Designing a nanobody against a DUF6455 domain-containing protein

Our target is a DUF6455 domain-containing protein from Roseobacteraceae.

Target sequence: MHDLDKLKRHAALFDEMAQLQDVDLEQAMLDGHLSIPDLDDAVLRCANCKEPRACAVWQAQQSVPVIQPPAYCQNQELFTELKEG

Starting nanobody, numbered sequentially along its chain: QVQLVETGGGLVQAGGSLRLSCAASGNIDDFLHVGWYRQAPGKQRELVAAIFITDIRAYADSVQGRFTISRDNAKNAVYLQMNSLTPEDTAVYFCNAAGPLGLGSSDEDNYWGQGTQVTVSS

The two are predicted to dock like this:
């Protein structure tokens, strides 16, 4: 699949962005706050982001925890929902 | 084109254990997630467990703590260890894999196995 490497990269970027905000994605799924379709959609939104290199650089510069992702993040709303609980 | 083959189903007494295996004809690392669904007679198919490419795992509430999903990349397979089985676990269990182009709100681009019967007797 010619987009497989892109999908893997963005799944990793999404997972790291969650970790930087102290959002435990596995626990959110166990608690019923995040579904499989929600996670699939989040990775697809991330894969459509036009700033993946800026995102990776920004993530590498951070000391945890961060309050919110950069403004260009396609998953701002999802992360807000997950942090509110 | 990907084929998924389930094995490990059968008849077991309540309290027993079974281990289901799903072998894929393609590389399982080509999928965003691989998992197990089940369908009992007269019921809708429901999620049992899934494992994502990032190793995030999801479980249905009814199986949490009793079932464990795992992946073995060397064998190109995904497993479901089912412990403390009850008659309510009786169903056909299906392996499912979602590829990169099969993601979204539709499961029409998902890959499914033919299913393996699990029957738990009291």
């Amino acid at each position: 699949m010619h987009d497989l490497d892109k999908l893997k990269r963005h799944a990793a970027l999404f997972d790291e962005m969650a970790q930087l905000q102290d959002v435990d994605l596995e626990q959110a799924m166990l608690d019923g706050h995040l579904s499989i379709p929600d996670l699939d959609d989040a990775v697809l939104r991330c894969a459509n982001c036009k700033e993946p290199r800026a995102c990776a650089v920004w993530q590498a510069q951070q000391s945890v925890p961060v309050i919110q992702p950069p403004a260009y993040c396609q998953n701002q709303e999802l992360f807000t929902e997950l942090k509110e609980g | 084109q990907v084929q998924l083959v389930e094995t490990g189903g059968g008849l077991v007494q309540a309290g027993g254990s079974l281990r289901l295996s799903c072998a894929a004809s393609g590389n399982i690392d080509d999928f965003l997630h691989v998992g197990w669904y089940r369908q009992a007679p007269g019921k809708q198919r429901e999620l049992v467990a899934a494992i994502f490419i990032t190793d995030i795992r999801a479980y249905a509430d009814s199986v949490q703590g009793r079932f464990t999903i795992s992946r073995d990349n060397a064998k190109n397979a995904v497993y479901l260890q089912m412990n403390s089985l009850t008659p309510e676990d009786t169903a056909v269990y299906f392996c499912n894999a979602a590829g990169p182009l099969g993601l979204g709100s539709s499961d029409e681009d998902n890959y499914w196995g033919q299913g393996t019967q699990v029957t738990v007797s009291s």

Every structure and every effect on binding here comes from computer prediction, and none from measurement.

We begin with E108R, in the binder's CDR3, and predicted affinity is essentially unchanged. Neither glutamate nor arginine keeps a steady contact with the target here, so reversing the charge seems to have little to act on. We keep the starting design.

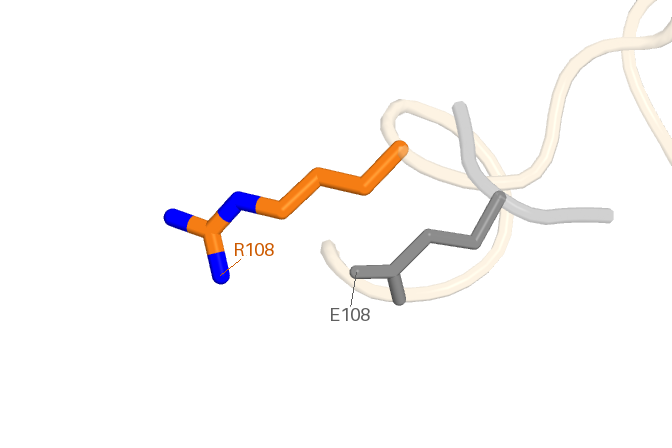
E108R, with no target residue near enough to draw; close-ups show old side chains in gray, new ones in orange and target residues in blue. Each close-up shows one of several predicted models, with close polar atoms joined by dashes; only those that persist from model to model count as bonds in the text.

The next variant is H33Y + R57K + L101K + L103T, and predicted affinity decreases sharply. Before these swaps, His33 in CDR1 lies against the target's Ile36 and hydrogen-bonds to its Asp40. Arg57 in CDR2 forms a salt bridge with target Glu26, and Leu103 in CDR3 rests on target Asp40 and Leu44. The variant has no reliable placement on the target, perhaps because several anchors change at once.

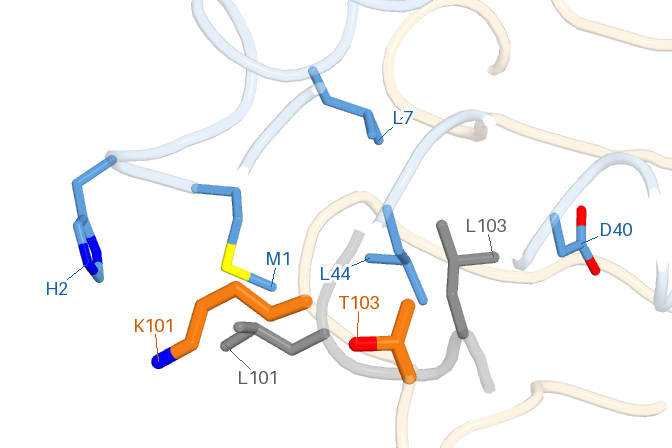
L103T and L101K, overlaid on the earlier pose, with target Leu7, Asp40 and Leu44.

With F52V + R57H + L103S, predicted affinity decreases. Phe52, in CDR2, spans a hydrophobic patch made of the target's Met29, Ile36 and Leu39, and the smaller valine no longer reaches Met29. His57 only grazes target Glu26, without the salt bridge, and Ser103 holds no steady contact. Any of these losses could contribute.

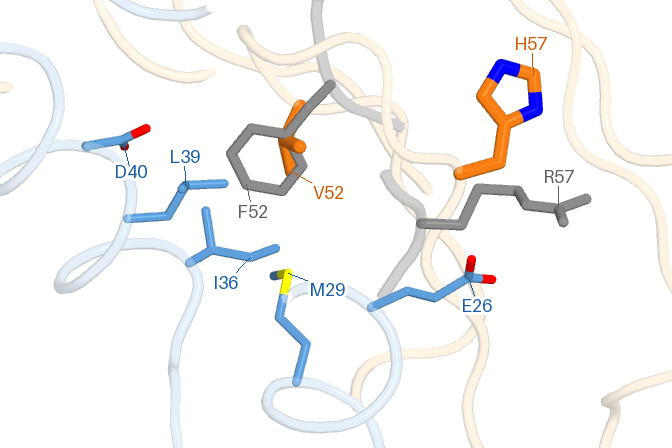
F52V and R57H, with target Glu26, Met29, Ile36 and Leu39.

L32F + A50I + I56R + G104N brings a large decrease in predicted affinity. In the starting binder, Leu32 sits against target Asp40 and Ile56 against target Leu25 and Glu26, while Ala50 and Gly104 only brush the surface. Every replacement is bigger, so crowding is plausible, but there is no dependable pose in which to check.

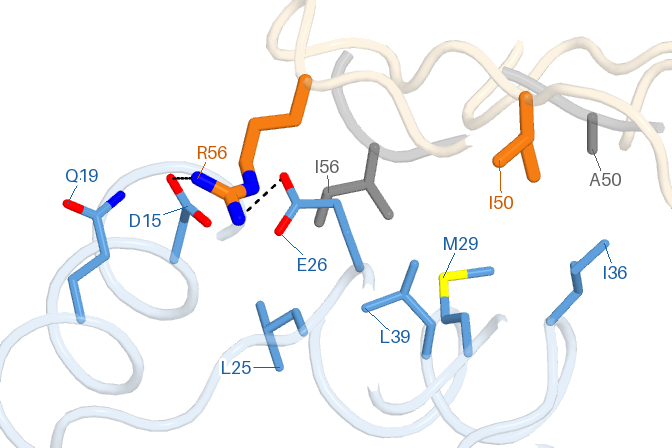
I56R and A50I, with target Leu25, Glu26, Met29 and Ile36.

For F52I + A58V + P100E, predicted affinity again decreases steeply. The binder's Phe52 and Ala58 share the target's Met29 and Ile36, and Pro100 in CDR3 lies on target Leu7. The swaps put branched side chains on that shared patch and replace a rigid, nonpolar ring with a charge. Either might be disruptive, and no trustworthy pose emerges.

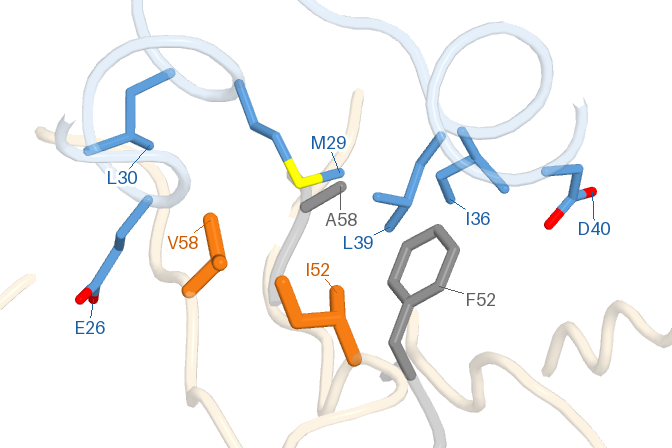
F52I and A58V, with target Met29, Ile36 and Leu39.

Now take D29H + L32K + F52Y: predicted affinity decreases by a wide margin. The binder's Asp29 had only glancing contact with target Leu4 and Lys8. Lysine at 32 might seem a good partner for target Asp40, and tyrosine at 52 only adds a hydroxyl, yet the complex cannot be modelled with confidence. Burying polar groups against a greasy surface may be the cost.

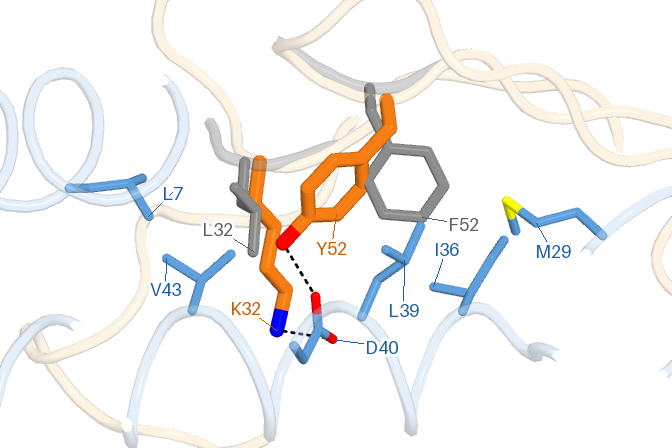
F52Y and L32K, with target Met29, Ile36, Leu39 and Asp40.

Next comes I56T, in CDR2, and predicted affinity increases. Isoleucine lay against the target's Leu25 and Glu26, whereas threonine lies against Glu26 and Leu39. This swap stands alone, so it earns the credit. A likely reading is that a smaller, partly polar side chain suits this border between an acid and a hydrophobic patch. We carry Thr56 forward in the best design so far.

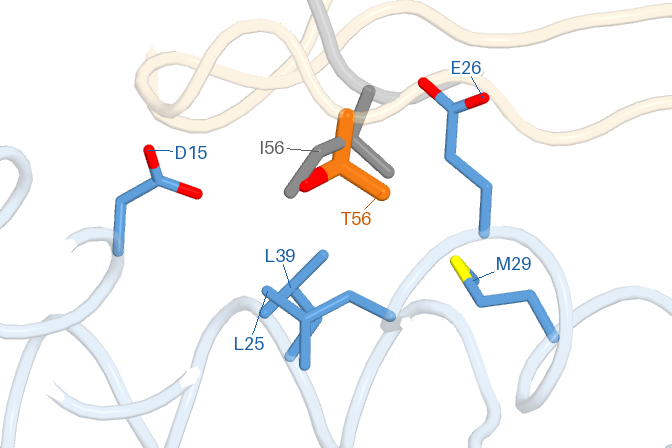
I56T, with target Leu25, Glu26 and Leu39.

On that background, A98I + L103I + E108R, all in CDR3, increases predicted affinity. In the Thr56 design, Leu103 has no steady contact, and Glu108 sits near the like charges of target Asp40 and Asp41. Now Ile103 nestles against the target's Asp3, Ala47 and Asn48, with a backbone hydrogen bond to Asn48. Arg108 trades the repulsion for a salt bridge to Asp41, while Ile98 merely skims Asp40. The binder's Arg57 also regains its bridge to target Glu26.

Remember that E108R alone made no real difference earlier, so any benefit probably depends on where the loop sits. We cannot divide the credit, and all three swaps are kept.

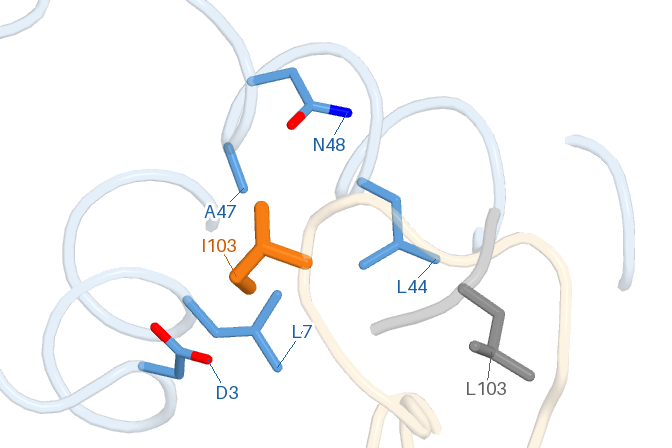
L103I, with the old binder overlaid on the new pose, beside target Asp3, Ala47 and Asn48.

Predicted affinity decreases greatly with H33F + F52I + R57K + P100S. Phenylalanine cannot make His33's hydrogen bond to target Asp40. The other swaps alter the binder residues facing the target's Met29 patch, Glu26 and Leu7. With no credible pose, we cannot tell which matters most.

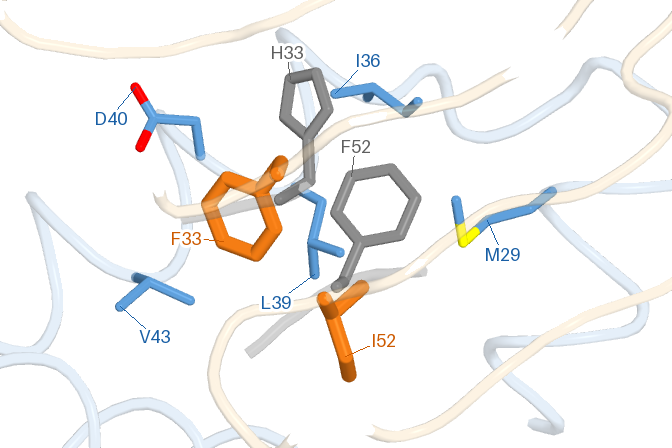
H33F and F52I, with target Met29, Ile36, Leu39 and Asp40.

We turn to D30S + A58L + G99E + G102S, where predicted affinity increases. Leu58 in CDR2 covers the target's Met29 and Ile36, where alanine by now reached only Met29, so it plausibly fills out that hydrophobic patch. Glu99 adds packing against target Leu4, Ser102 lightly touches target Asp3 and Leu4, and Pro100 settles on target Leu44. Ser30 keeps its contact with target Leu4 but gives up the aspartate's salt bridge to Lys8, and framework Leu47 leaves target Ile36. The added packing may outweigh these losses. All four swaps join the best design so far.

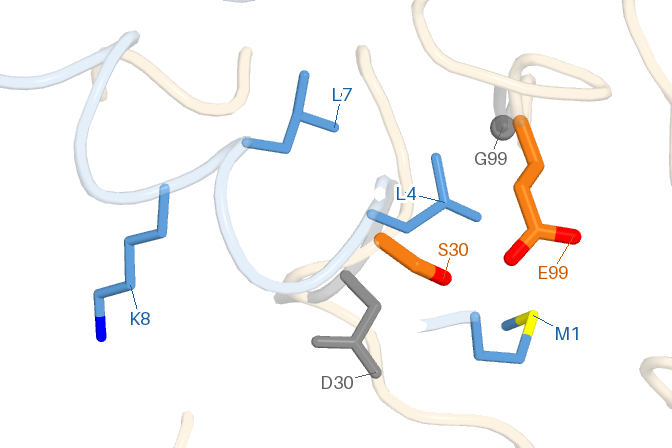
D30S and G99E, with target Leu4, Leu7 and Lys8.

D29S + P100D + R108Y produces a steep decrease in predicted affinity. In the best design so far, Asp29 forms a salt bridge with target Lys8, and Arg108 another with target Asp41. The swaps remove both charges and put an acid where Pro100 met target Leu44. Those mismatches may be why no convincing pose is found.

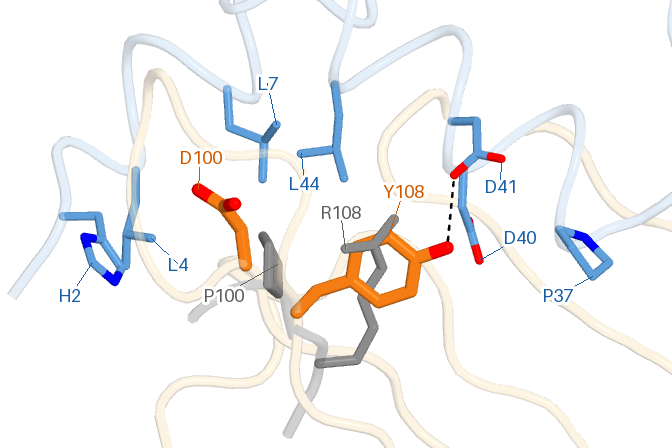
R108Y and P100D, with target Asp40, Asp41 and Leu44.

With F52L + T56I + P100S, predicted affinity also decreases heavily. Leu52 reaches the same target residues as phenylalanine did. Ile56 exchanges target Leu39 for Met29, Ser100 scarcely meets target Leu44, and Arg57 loses its backbone hydrogen bond to target Glu26. The direction agrees with the earlier preference for Thr56, but these modest contact changes do not fully explain the size.

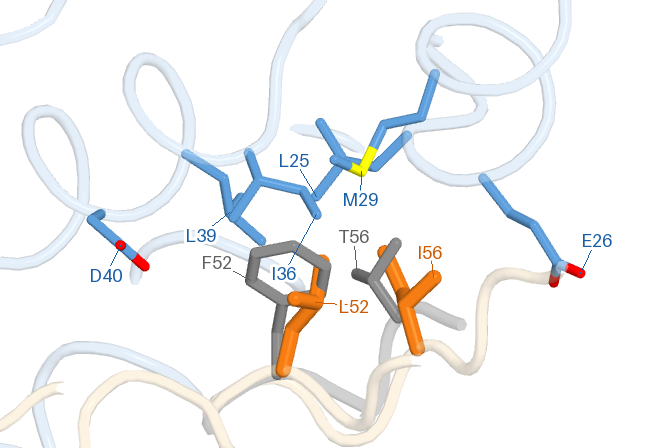
F52L and T56I, with target Leu25, Glu26, Met29 and Leu39.

The single swap I103A decreases predicted affinity sharply. Ile103 was packed against the target's Asp3, Leu4, Ala47 and Asn48, with its backbone hydrogen bond to Asn48. Alanine reaches only Leu44. The whole binder shifts, and over in CDR1, Asp29 loses its salt bridge to target Lys8. We can infer that this isoleucine helps hold the entire pose in place.

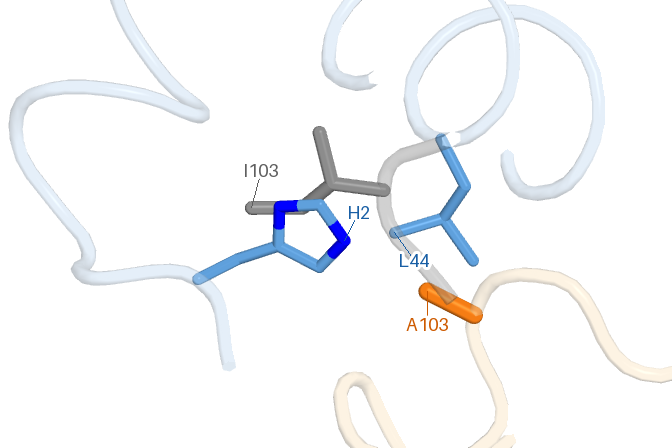
I103A, with the old binder overlaid on the new pose, beside target His2 and Leu44.

For S30H + F52S + D55E, we see predicted affinity decrease. His30 still contacts target Leu4, and Glu55 stays at the fringe of target Glu26. The clearest change is at binder position 52, where serine keeps target Leu39 but loses Met29 and Ile36. Leu58 comes off target Ile36 too. Thinner hydrophobic cover is the likeliest cause, despite a new salt bridge from Arg108 to target Asp40.

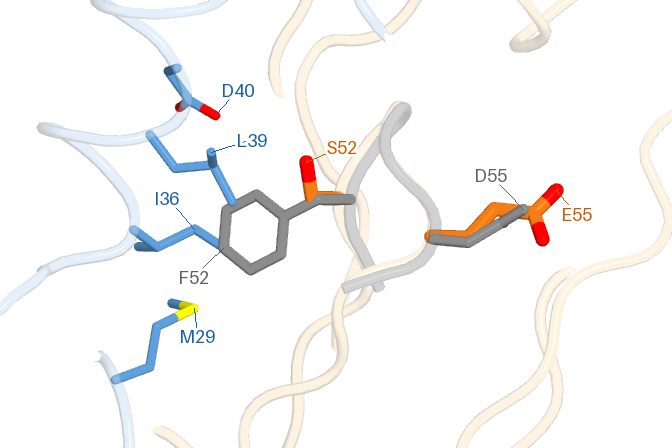
F52S and D55E, with target Met29, Ile36 and Leu39.

Then we have F31N + S102G + G104Q + S105T, and a large decrease in predicted affinity. These binder positions, one in CDR1 and the rest in CDR3, made only faint contacts, which hardly explain the result. Yet the pose moves, taking Asp29 off target Lys8 and Leu32 off target Val43. Perhaps these residues shape the loops, particularly around Ile103.

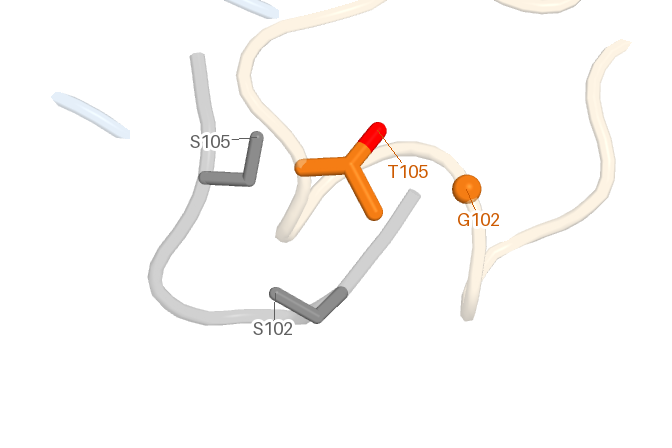
S105T and S102G, with the old binder overlaid on the new pose and no target residue near enough to draw.

L58A + P100S + I103L + R108E decreases predicted affinity. Three of these swaps restore starting residues. Ala58 loses target Ile36, Glu108 loses the bridge to target Asp41, and Ser100 only grazes the surface. Leu103 has no steady contact although it is the same size as isoleucine, which suggests that shape matters here as well as bulk.

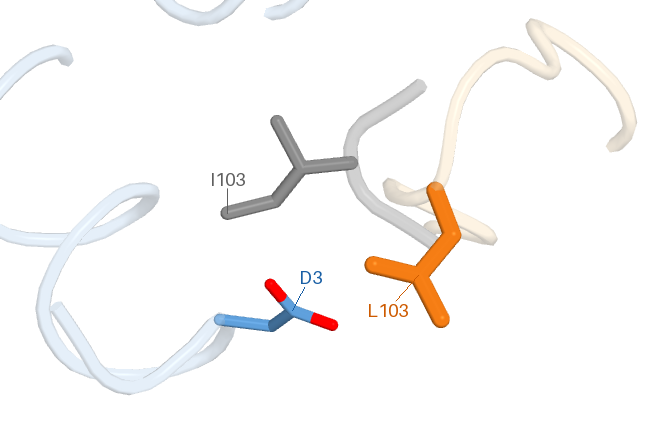
I103L, with the old binder overlaid on the new pose, beside target Asp3.

Under L32K + H33D + T54I + T56I, predicted affinity decreases drastically, and the binder has no reliable placement. Leu32 had been lying on the target's Leu7, Asp40, Val43 and Leu44, a mostly nonpolar site for a lysine. Aspartate at 33 would face the like charge of target Asp40. The isoleucines add bulk where Thr54 meets target Ala11 and Thr56 meets Leu25, Glu26 and Leu39. Any of these could be responsible.

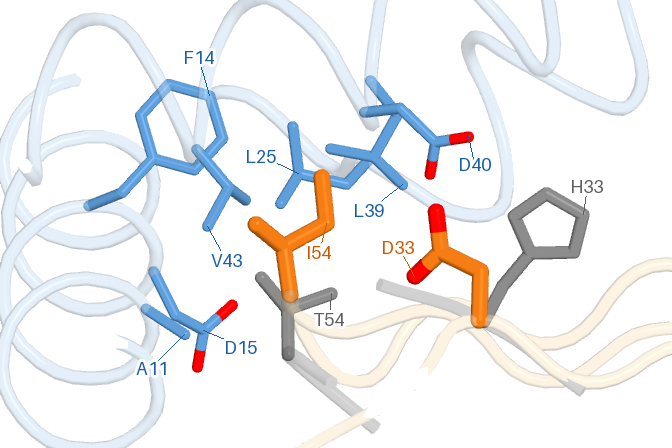
T54I and H33D, overlaid on the earlier pose, with target Ala11, Leu39 and Asp40.

With F52S + L58F + E99D + I103L, the decrease in predicted affinity is large. Ser52 and Asp99 hold no steady contacts, and Phe58 trades target Ile36 for Glu26. Leu103 lies on target Asp40 and Leu44, away from the isoleucine's site by Asn48. The pose shifts, as we might expect when both CDR2 and CDR3 lose their footing.

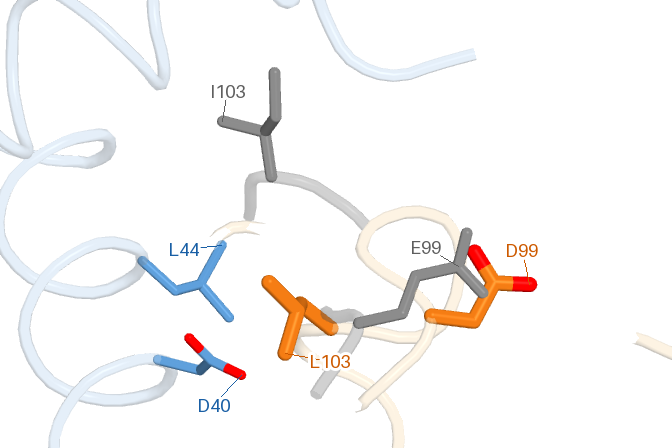
I103L and E99D, with the old binder overlaid on the new pose, beside target Asp40 and Leu44.

R57N, by itself, decreases predicted affinity. Asparagine keeps the backbone hydrogen bond to target Glu26, but it is short and neutral, and the salt bridge disappears. That points to the charge pair as a real contributor in the model.

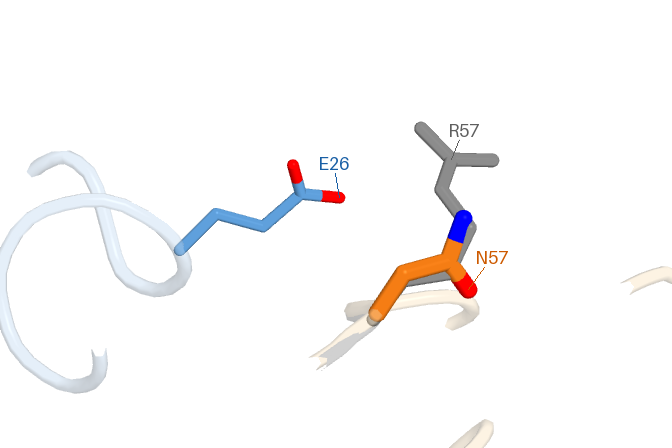
R57N, with target Glu26.

So the best design overall carries D30S + I56T + A58L + A98I + G99E + G102S + L103I + E108R. Its predicted affinity is far above the starting design's, and its interface is modelled with confidence.

Final sequence: QVQLVETGGGLVQAGGSLRLSCAASGNIDSFLHVGWYRQAPGKQRELVAAIFITDTRLYADSVQGRFTISRDNAKNAVYLQMNSLTPEDTAVYFCNAIEPLSIGSSDRDNYWGQGTQVTVSS

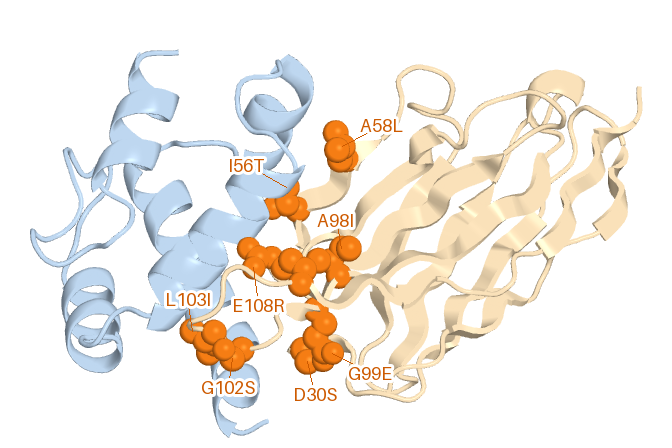
The final complex, with the target in pale blue, the binder in pale orange and side chains that differ from the start as orange spheres.

What does this target want from a binder? The predictions favor close-fitting hydrophobic side chains on its helices. Phe52 and Leu58 cover the target's patch around Met29, Ile36 and Leu39, Leu32 lies among target Leu7, Val43 and Leu44, and Pro100 rests on that same Leu44. Ile103 anchors CDR3 beside target Ala47 and Asn48. Around this core, they favor a small, partly polar Thr56 and matched polar partners: Arg57 for target Glu26, Arg108 for target Asp41, Asp29 for target Lys8 and His33 for target Asp40.

The firmest evidence, from single swaps, supports Thr56, Arg57 and Ile103, while the rest comes from combined changes. The predictions argue against shrinking Ile103 or removing the charge at 57, and, less directly, against replacing Phe52, His33 or Pro100, putting charges on the hydrophobic contacts, or disturbing the loop residues next to Ile103.